The target is a DUF3168 domain-containing protein. Its binding site spans the edge and face of a set of strands, together with nearby helices and loops, and mixes hydrophobic with charged side chains.

The target's sequence is MTSLSVGKIIRSMMMADASIKTKATKVFPVVTDKANLPYIAYRRAGIEPKPFKGGNADTVTVEVLVFTADYESGVELAEDVRRVLDCQQGEIDGLTMRSCTLADGEEAYQDDAYVQKLVFTIKA

The starting design, a 67-residue minibinder, is MTLRELLIRIIRIFYGVSYEEASRMLSRAKLEADGAIVLYDEDGREYFSFYVIGEEIEENLEEAINN

Structure prediction before any mutation:
């Protein structure tokens, strides 16, 4: 497992947190019922491989989007995501995230949802 | 909104594409065992991937992608 799989670590850390879990555990049903806010989406936005003697030190960029029905709850959930991920380490299945640092944040409003975008730089 | 419409919204935001392009991307998508939603180009090459956090989302993603 390489740094391409850092999403497993990110998911594990967020889903271990009681506040995030409580706020974002509702999922949209596949049926025509209304989709519920809030929810969180994330992706690996980039990878910069950096081989060294004796190993790798890849830099992975991850974008996390927090979608909420109102601005204040969006900030609160984004603060939870930051608390869980910023300046943290993690490991799963032999892959080590040596560091995860908040690098950027943006706000948006689209399709009746407030969006907080958090960008993390990960060394793995 | 349906889960499919939610996924289209996420794709539009992440990748800066139109609703119609996002819908086409989602129609070609596959769900991986780890929960990654993988988007492919028309040539079948892996193009992007993303995740959504939710307890029931993996259970419902296959139907959402296909509808």
């Amino acid at each position: 497992m390489t740094s391409l799989s850092v999403g497993k670590i990110i998911r594990s850390m967020m889903m271990a947190d009681a506040s995030i879990k409580t706020k974002a555990t509702k999922v949209f049903p596949v049926v025509t019922d209304k989709a519920n806010l809030p929810y969180i989406a994330y992706r690996r936005a980039g990878i910069e491989p950096k081989p060294f003697k004796g190993g790798n030190a890849d830099t992975v960029t991850v974008e996390v989007l927090v979608f909420t029905a109102d601005y204040e709850s969006g900030v609160e959930l984004a603060e939870d995501v930051r608390r869980v991920l910023d300046c943290q380490q993690g490991e799963i299945d032999g892959l080590t995230m040596r560091s995860c640092t908040l690098a950027d944040g943006e706000e948006a409003y689209q399709d009746d949802a407030y969006v907080q975008k958090l960008v993390f730089t990960i060394k793995a | 909104m349906t889960l499919r419409e939610l996924l289209i919204r996420i794709i539009r935001i992440f990748y800066g594409v139109s609703y119609e392009e996002a819908s086409r991307m989602l129609s070609r998508a596959k769900l991986e065992a780890d929960g990654a939603i993988v988007l492919y180009d028309e040539d079948g090459r892996e193009y992007f991937s993303f995740y959504v956090i939710g307890e029931e989302i993996e259970e419902n993603l296959e139907e959402a992608i296909n509808n």

The binder's first helix lies across target Y39, A41, L65 and F67, while its third strand pairs with the backbone of target I40 and Y42. Each variant mutates the working design, the best binder so far, and is compared with it. All structures and outcomes here are computed predictions, untested by experiment.

V52I, in the binder's third strand, leaves the prediction about the same. Valine only grazes target I40 and A41, and the extra carbon of isoleucine adds an equally faint touch on target Y39. The working design keeps valine.

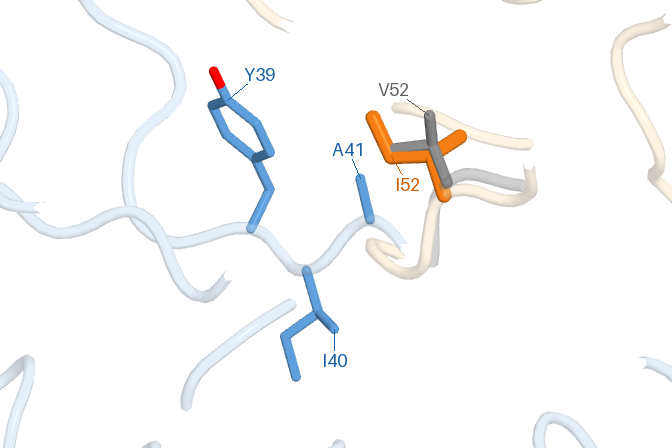
V52I is shown with the old side chain in gray, the new one in orange, and target Y39, I40 and A41 in blue. Only one of the repeated predictions is pictured each time, with dashes for its possible hydrogen bonds; the discussion ignores those that don't recur across predictions.

R9F, in the first helix, brings neither a predicted gain nor a loss. Arginine hydrogen-bonds to target Y39 and forms a salt bridge with target D111. Phenylalanine gives up these polar links but still rests against target F67 and D111 and reaches Q110, while some packing elsewhere disappears. The ring may compensate for what is lost, but arginine stays.

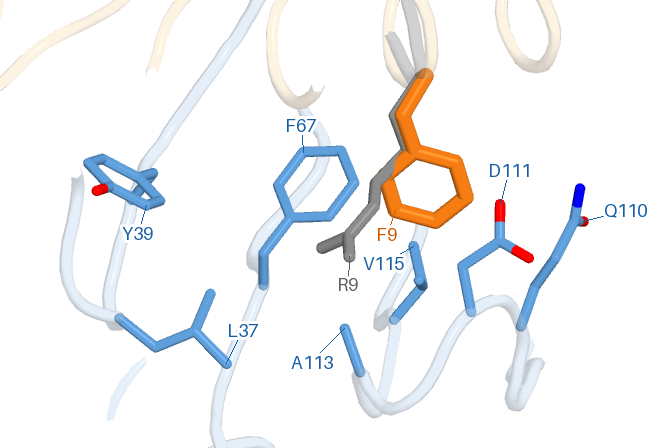
R9F is shown among target residues including Y39, F67, Q110 and D111.

Shortening a third-strand side chain with I53A makes no appreciable predicted difference. Isoleucine lies against target M14, M15, I40 and Y42, whereas alanine touches only I40 and keeps the backbone hydrogen bond to it. The strand pairing may be enough in this design. Isoleucine is retained.

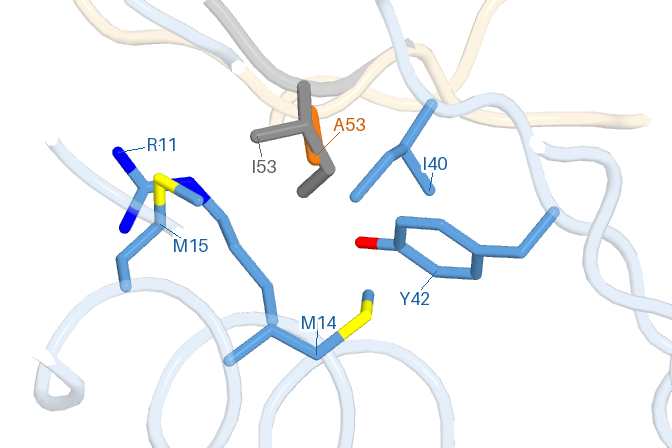
I53A is shown with target R11, M14, M15, I40 and Y42.

F14Y, in the first helix, is a predicted loss and is dropped. Phenylalanine nestles among target A41, Y42, R43, E63 and L65, with its backbone hydrogen-bonded to R43. The tyrosine variant cannot be placed reliably, so its contacts are unknown, but the added hydroxyl may fit poorly in this pocket.

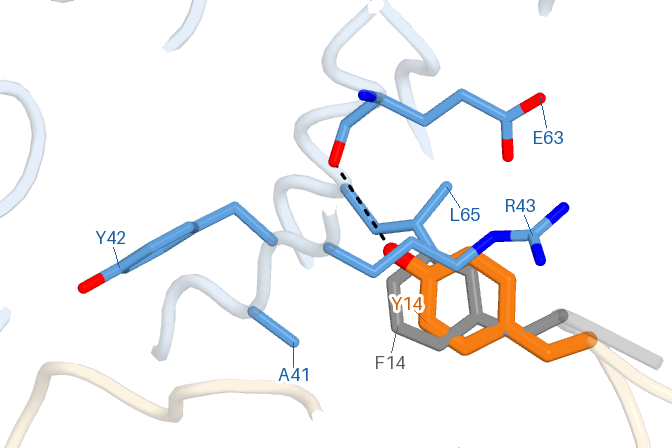
F14Y is shown with target A41, Y42, R43, E63 and L65.

With M1I, at the binder's N-terminus, the prediction holds level. Methionine's packing against target A35 gives way to a backbone hydrogen bond with that residue, and binder L3 and L6 pick up contacts with target D33 and A35, respectively. Added contacts need not make a better design, and methionine remains.

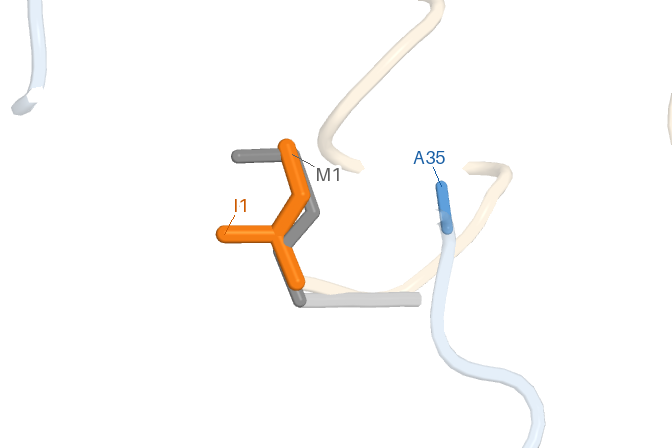
M1I is shown beside target A35.

S49A, in the third strand, is predicted to be neutral and is set aside. Serine and alanine both merely brush target R43 and R44, so the hydroxyl appears to contribute little.

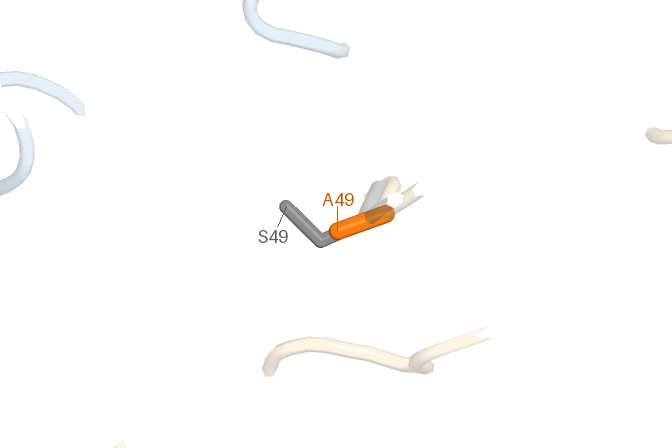
S49A is shown with no target residue near enough to draw.

I10T, in the first helix, gives a predicted gain. Isoleucine sits against target Y39, A41 and F67. Threonine keeps the F67 contact and hydrogen-bonds to Y39, while binder I13 now reaches target V115. Threonine is branched like isoleucine but carries a hydroxyl, which plausibly suits a spot bordered by both a phenyl ring and a tyrosine. I10T enters the working design.

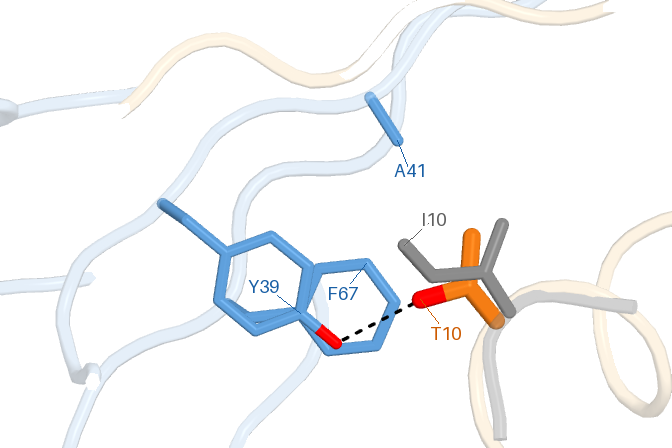
I10T is shown with target Y39, A41 and F67.

F14E produces a large predicted loss and is rejected. No dependable model of the complex emerges to compare with phenylalanine's fit in the pocket. A likely cost is putting a carboxylate near hydrophobic target L65 and acidic E63, even with target R43 close by.

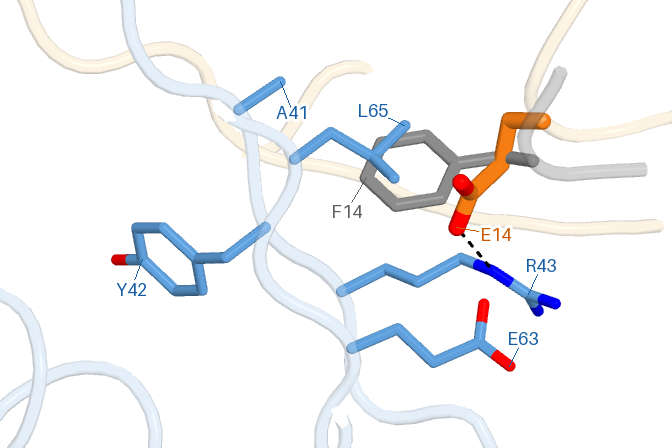
F14E is shown amid target A41, Y42, R43, E63 and L65.

At the same position, F14Q comes out as a predicted loss. Glutamine preserves the backbone hydrogen bond to target R43 and still leans on R43 and L65, but lacks the ring's contacts with target A41, Y42 and E63. Taken with tyrosine and glutamate, this suggests that the pocket prefers a wholly nonpolar ring. Phenylalanine stays.

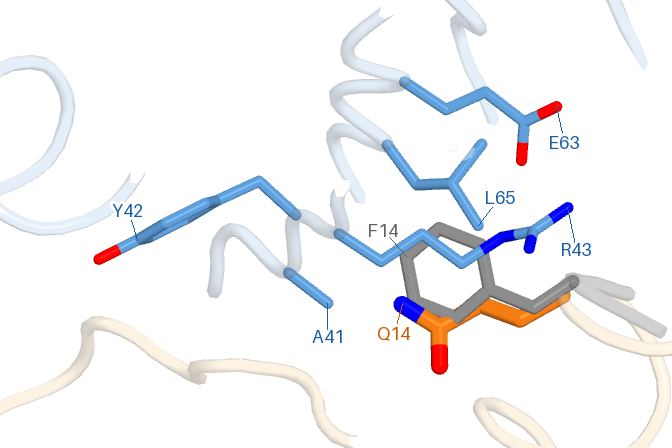
F14Q is shown alongside target A41, Y42, R43, E63 and L65.

V52I, now made on the design carrying I10T, yields a predicted gain. Valine here already rests on target Y39, isoleucine does likewise, and binder F50 loses its contact with target R43, so the contacts offer no clear explanation. Since binder T10 also engages Y39, the larger side chain may fit better in its presence. A mutation that is neutral in one setting can help in another, and V52I is carried forward.

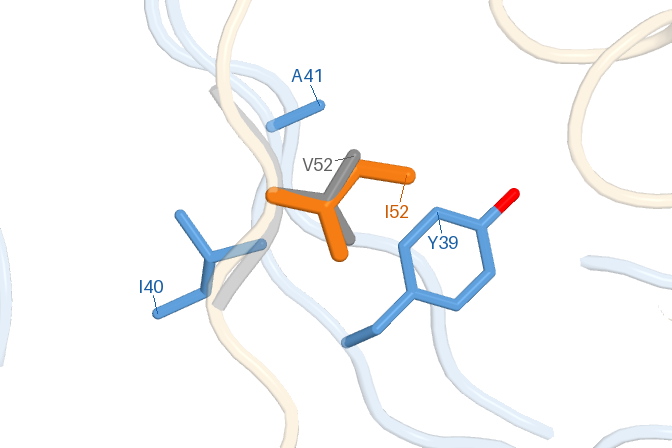
V52I is shown next to target Y39, I40 and A41.

A predicted gain follows from F48S, in the third strand. Phenylalanine has no persistent contact with the target, and serine only skims target R43. The interface does not account for the result, which might instead reflect how the binder's own strand settles. The working design now holds I10T, F48S and V52I.

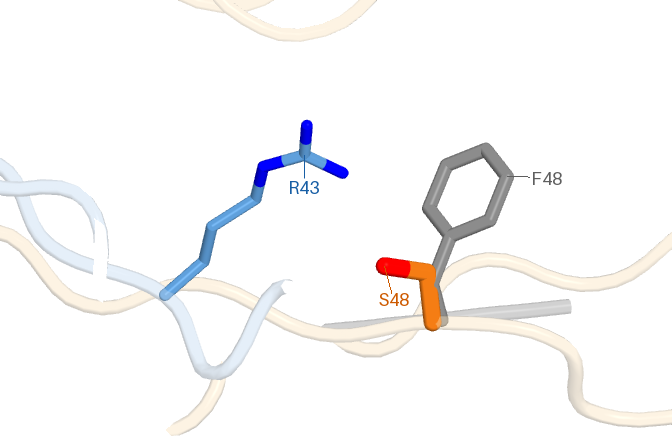
F48S is shown near target R43.

L6K, in the first helix, leads to a predicted loss. Leucine presses against target N36 and Y39. Lysine trades that packing for hydrogen bonds with target A35 and Y39, and farther away binder I53 stops packing against target I40. The polar links apparently fail to replace a nonpolar cover for the tyrosine, so leucine is kept.

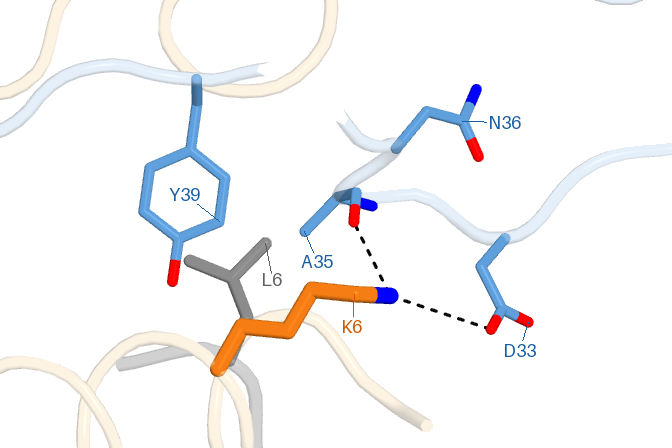
L6K is shown with target D33, A35, N36 and Y39.

Reversing a charge in the third helix with E58K leaves the prediction essentially unchanged. Glutamate forms a salt bridge with target R11, while lysine finds no lasting partner. The bridge may be worth little, or new contacts from binder M1, L3 and L6 to target A35 may offset its removal. The mutation is not adopted.

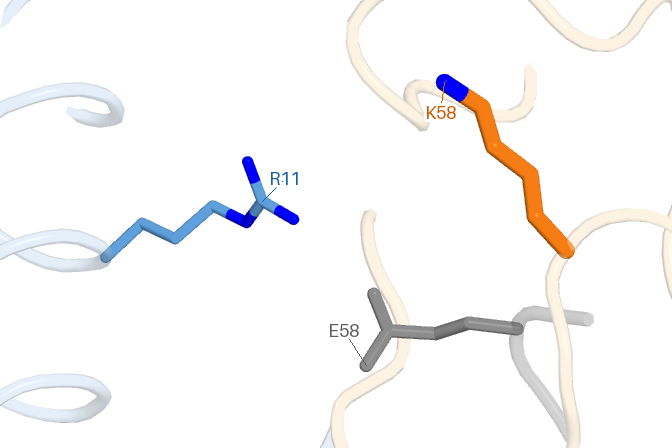
E58K is shown beside target R11.

N60S, also in the third helix, registers a predicted loss and is discarded. Neither asparagine nor serine consistently touches the target, so the contacts leave this unexplained. An effect on the binder's own fold is possible.

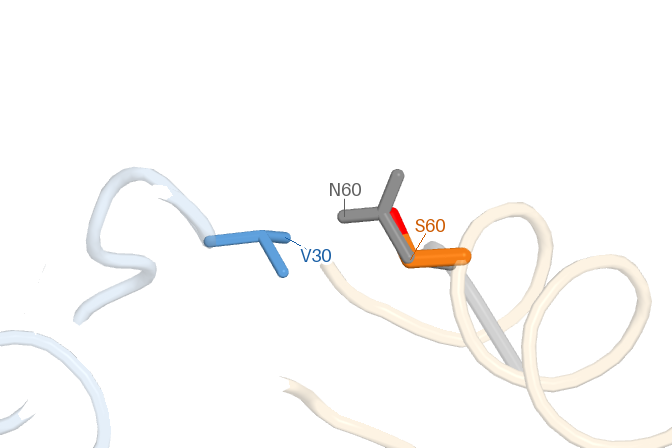
N60S is shown with target V30.

For I53K, the result is a large predicted loss. Lysine keeps the backbone hydrogen bond and packing with target I40 but abandons isoleucine's contacts with target R11, M14, M15 and Y42. Binder E55 also loses its backbone bond to target A24, and binder E58 its salt bridge to target R11. Alanine shed similar packing without penalty, although in an earlier design, so the likelier problem is a long, positively charged side chain beside a hydrophobic patch and an arginine. Isoleucine stays.

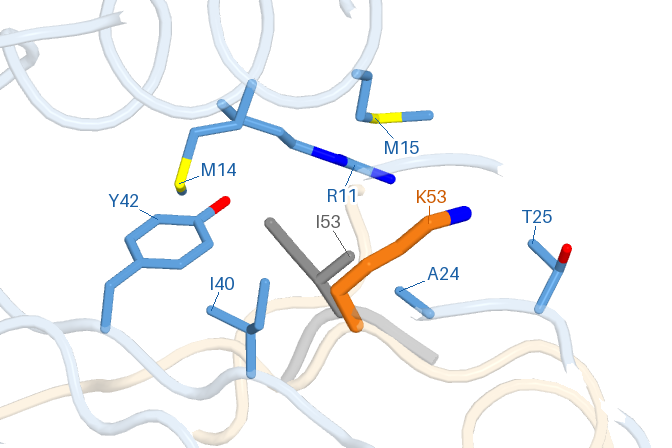
I53K is shown among target R11, M14, M15, A24, T25, I40 and Y42.

E56D, in the third helix, has little predicted effect and is not kept. Glutamate lightly touches target V27 and P29, and the shorter aspartate just reaches V27. Binder I53 loses its packing with target I40, but this peripheral position seems to accept either acid.

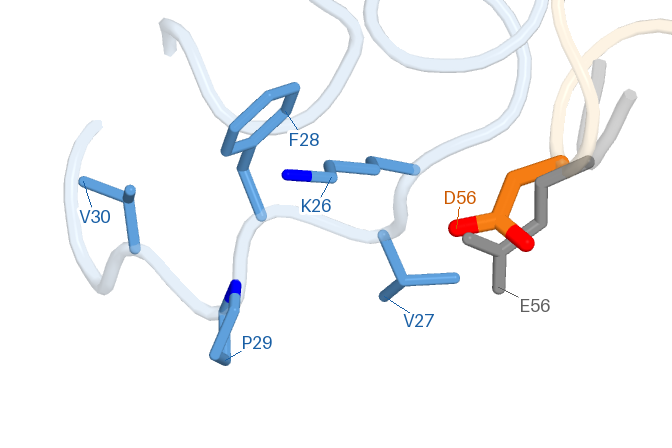
E56D is shown with target K26, V27, F28, P29 and V30.

The best design overall combines I10T, F48S and V52I. It represents a large predicted gain over the start, and its interface is modelled with confidence.

Its sequence is MTLRELLIRTIRIFYGVSYEEASRMLSRAKLEADGAIVLYDEDGREYSSFYIIGEEIEENLEEAINN

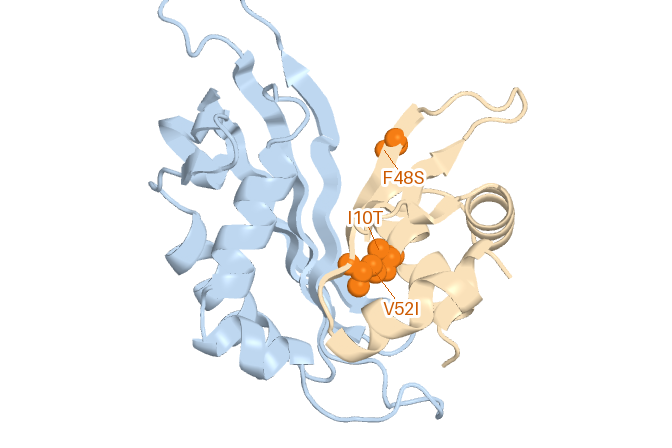
The final complex is shown with the target in pale blue, the binder in pale orange, and side chains that differ from the start as orange spheres.

Against this target, the predictions favor a binder that lays a helix across the strands and pairs a strand with their edge. On the helix, they favor phenylalanine at position 14, in the pocket around target A41, R43 and L65, with binder I13 packing alongside. Around target Y39, the preferred combination is leucine at binder position 6, a small hydrogen-bonding threonine at 10 and isoleucine at 52. Binder R9 and R12 engage target D111, although position 9 also tolerates phenylalanine.

On the strand, binder Y51 and I53 supply the backbone pairing with target Y42 and I40. Position 53 appears to want a nonpolar side chain, with size mattering less where alanine is tried. Serine at binder position 48 and asparagine at 60 are favored for reasons the contacts do not reveal, while positions 1, 49, 56 and 58 tolerate the mutations tested. The predictions argue against tyrosine or glutamine at 14 and lysine at 6, and most strongly against charged side chains in the hydrophobic sites, as with glutamate at 14 and lysine at 53.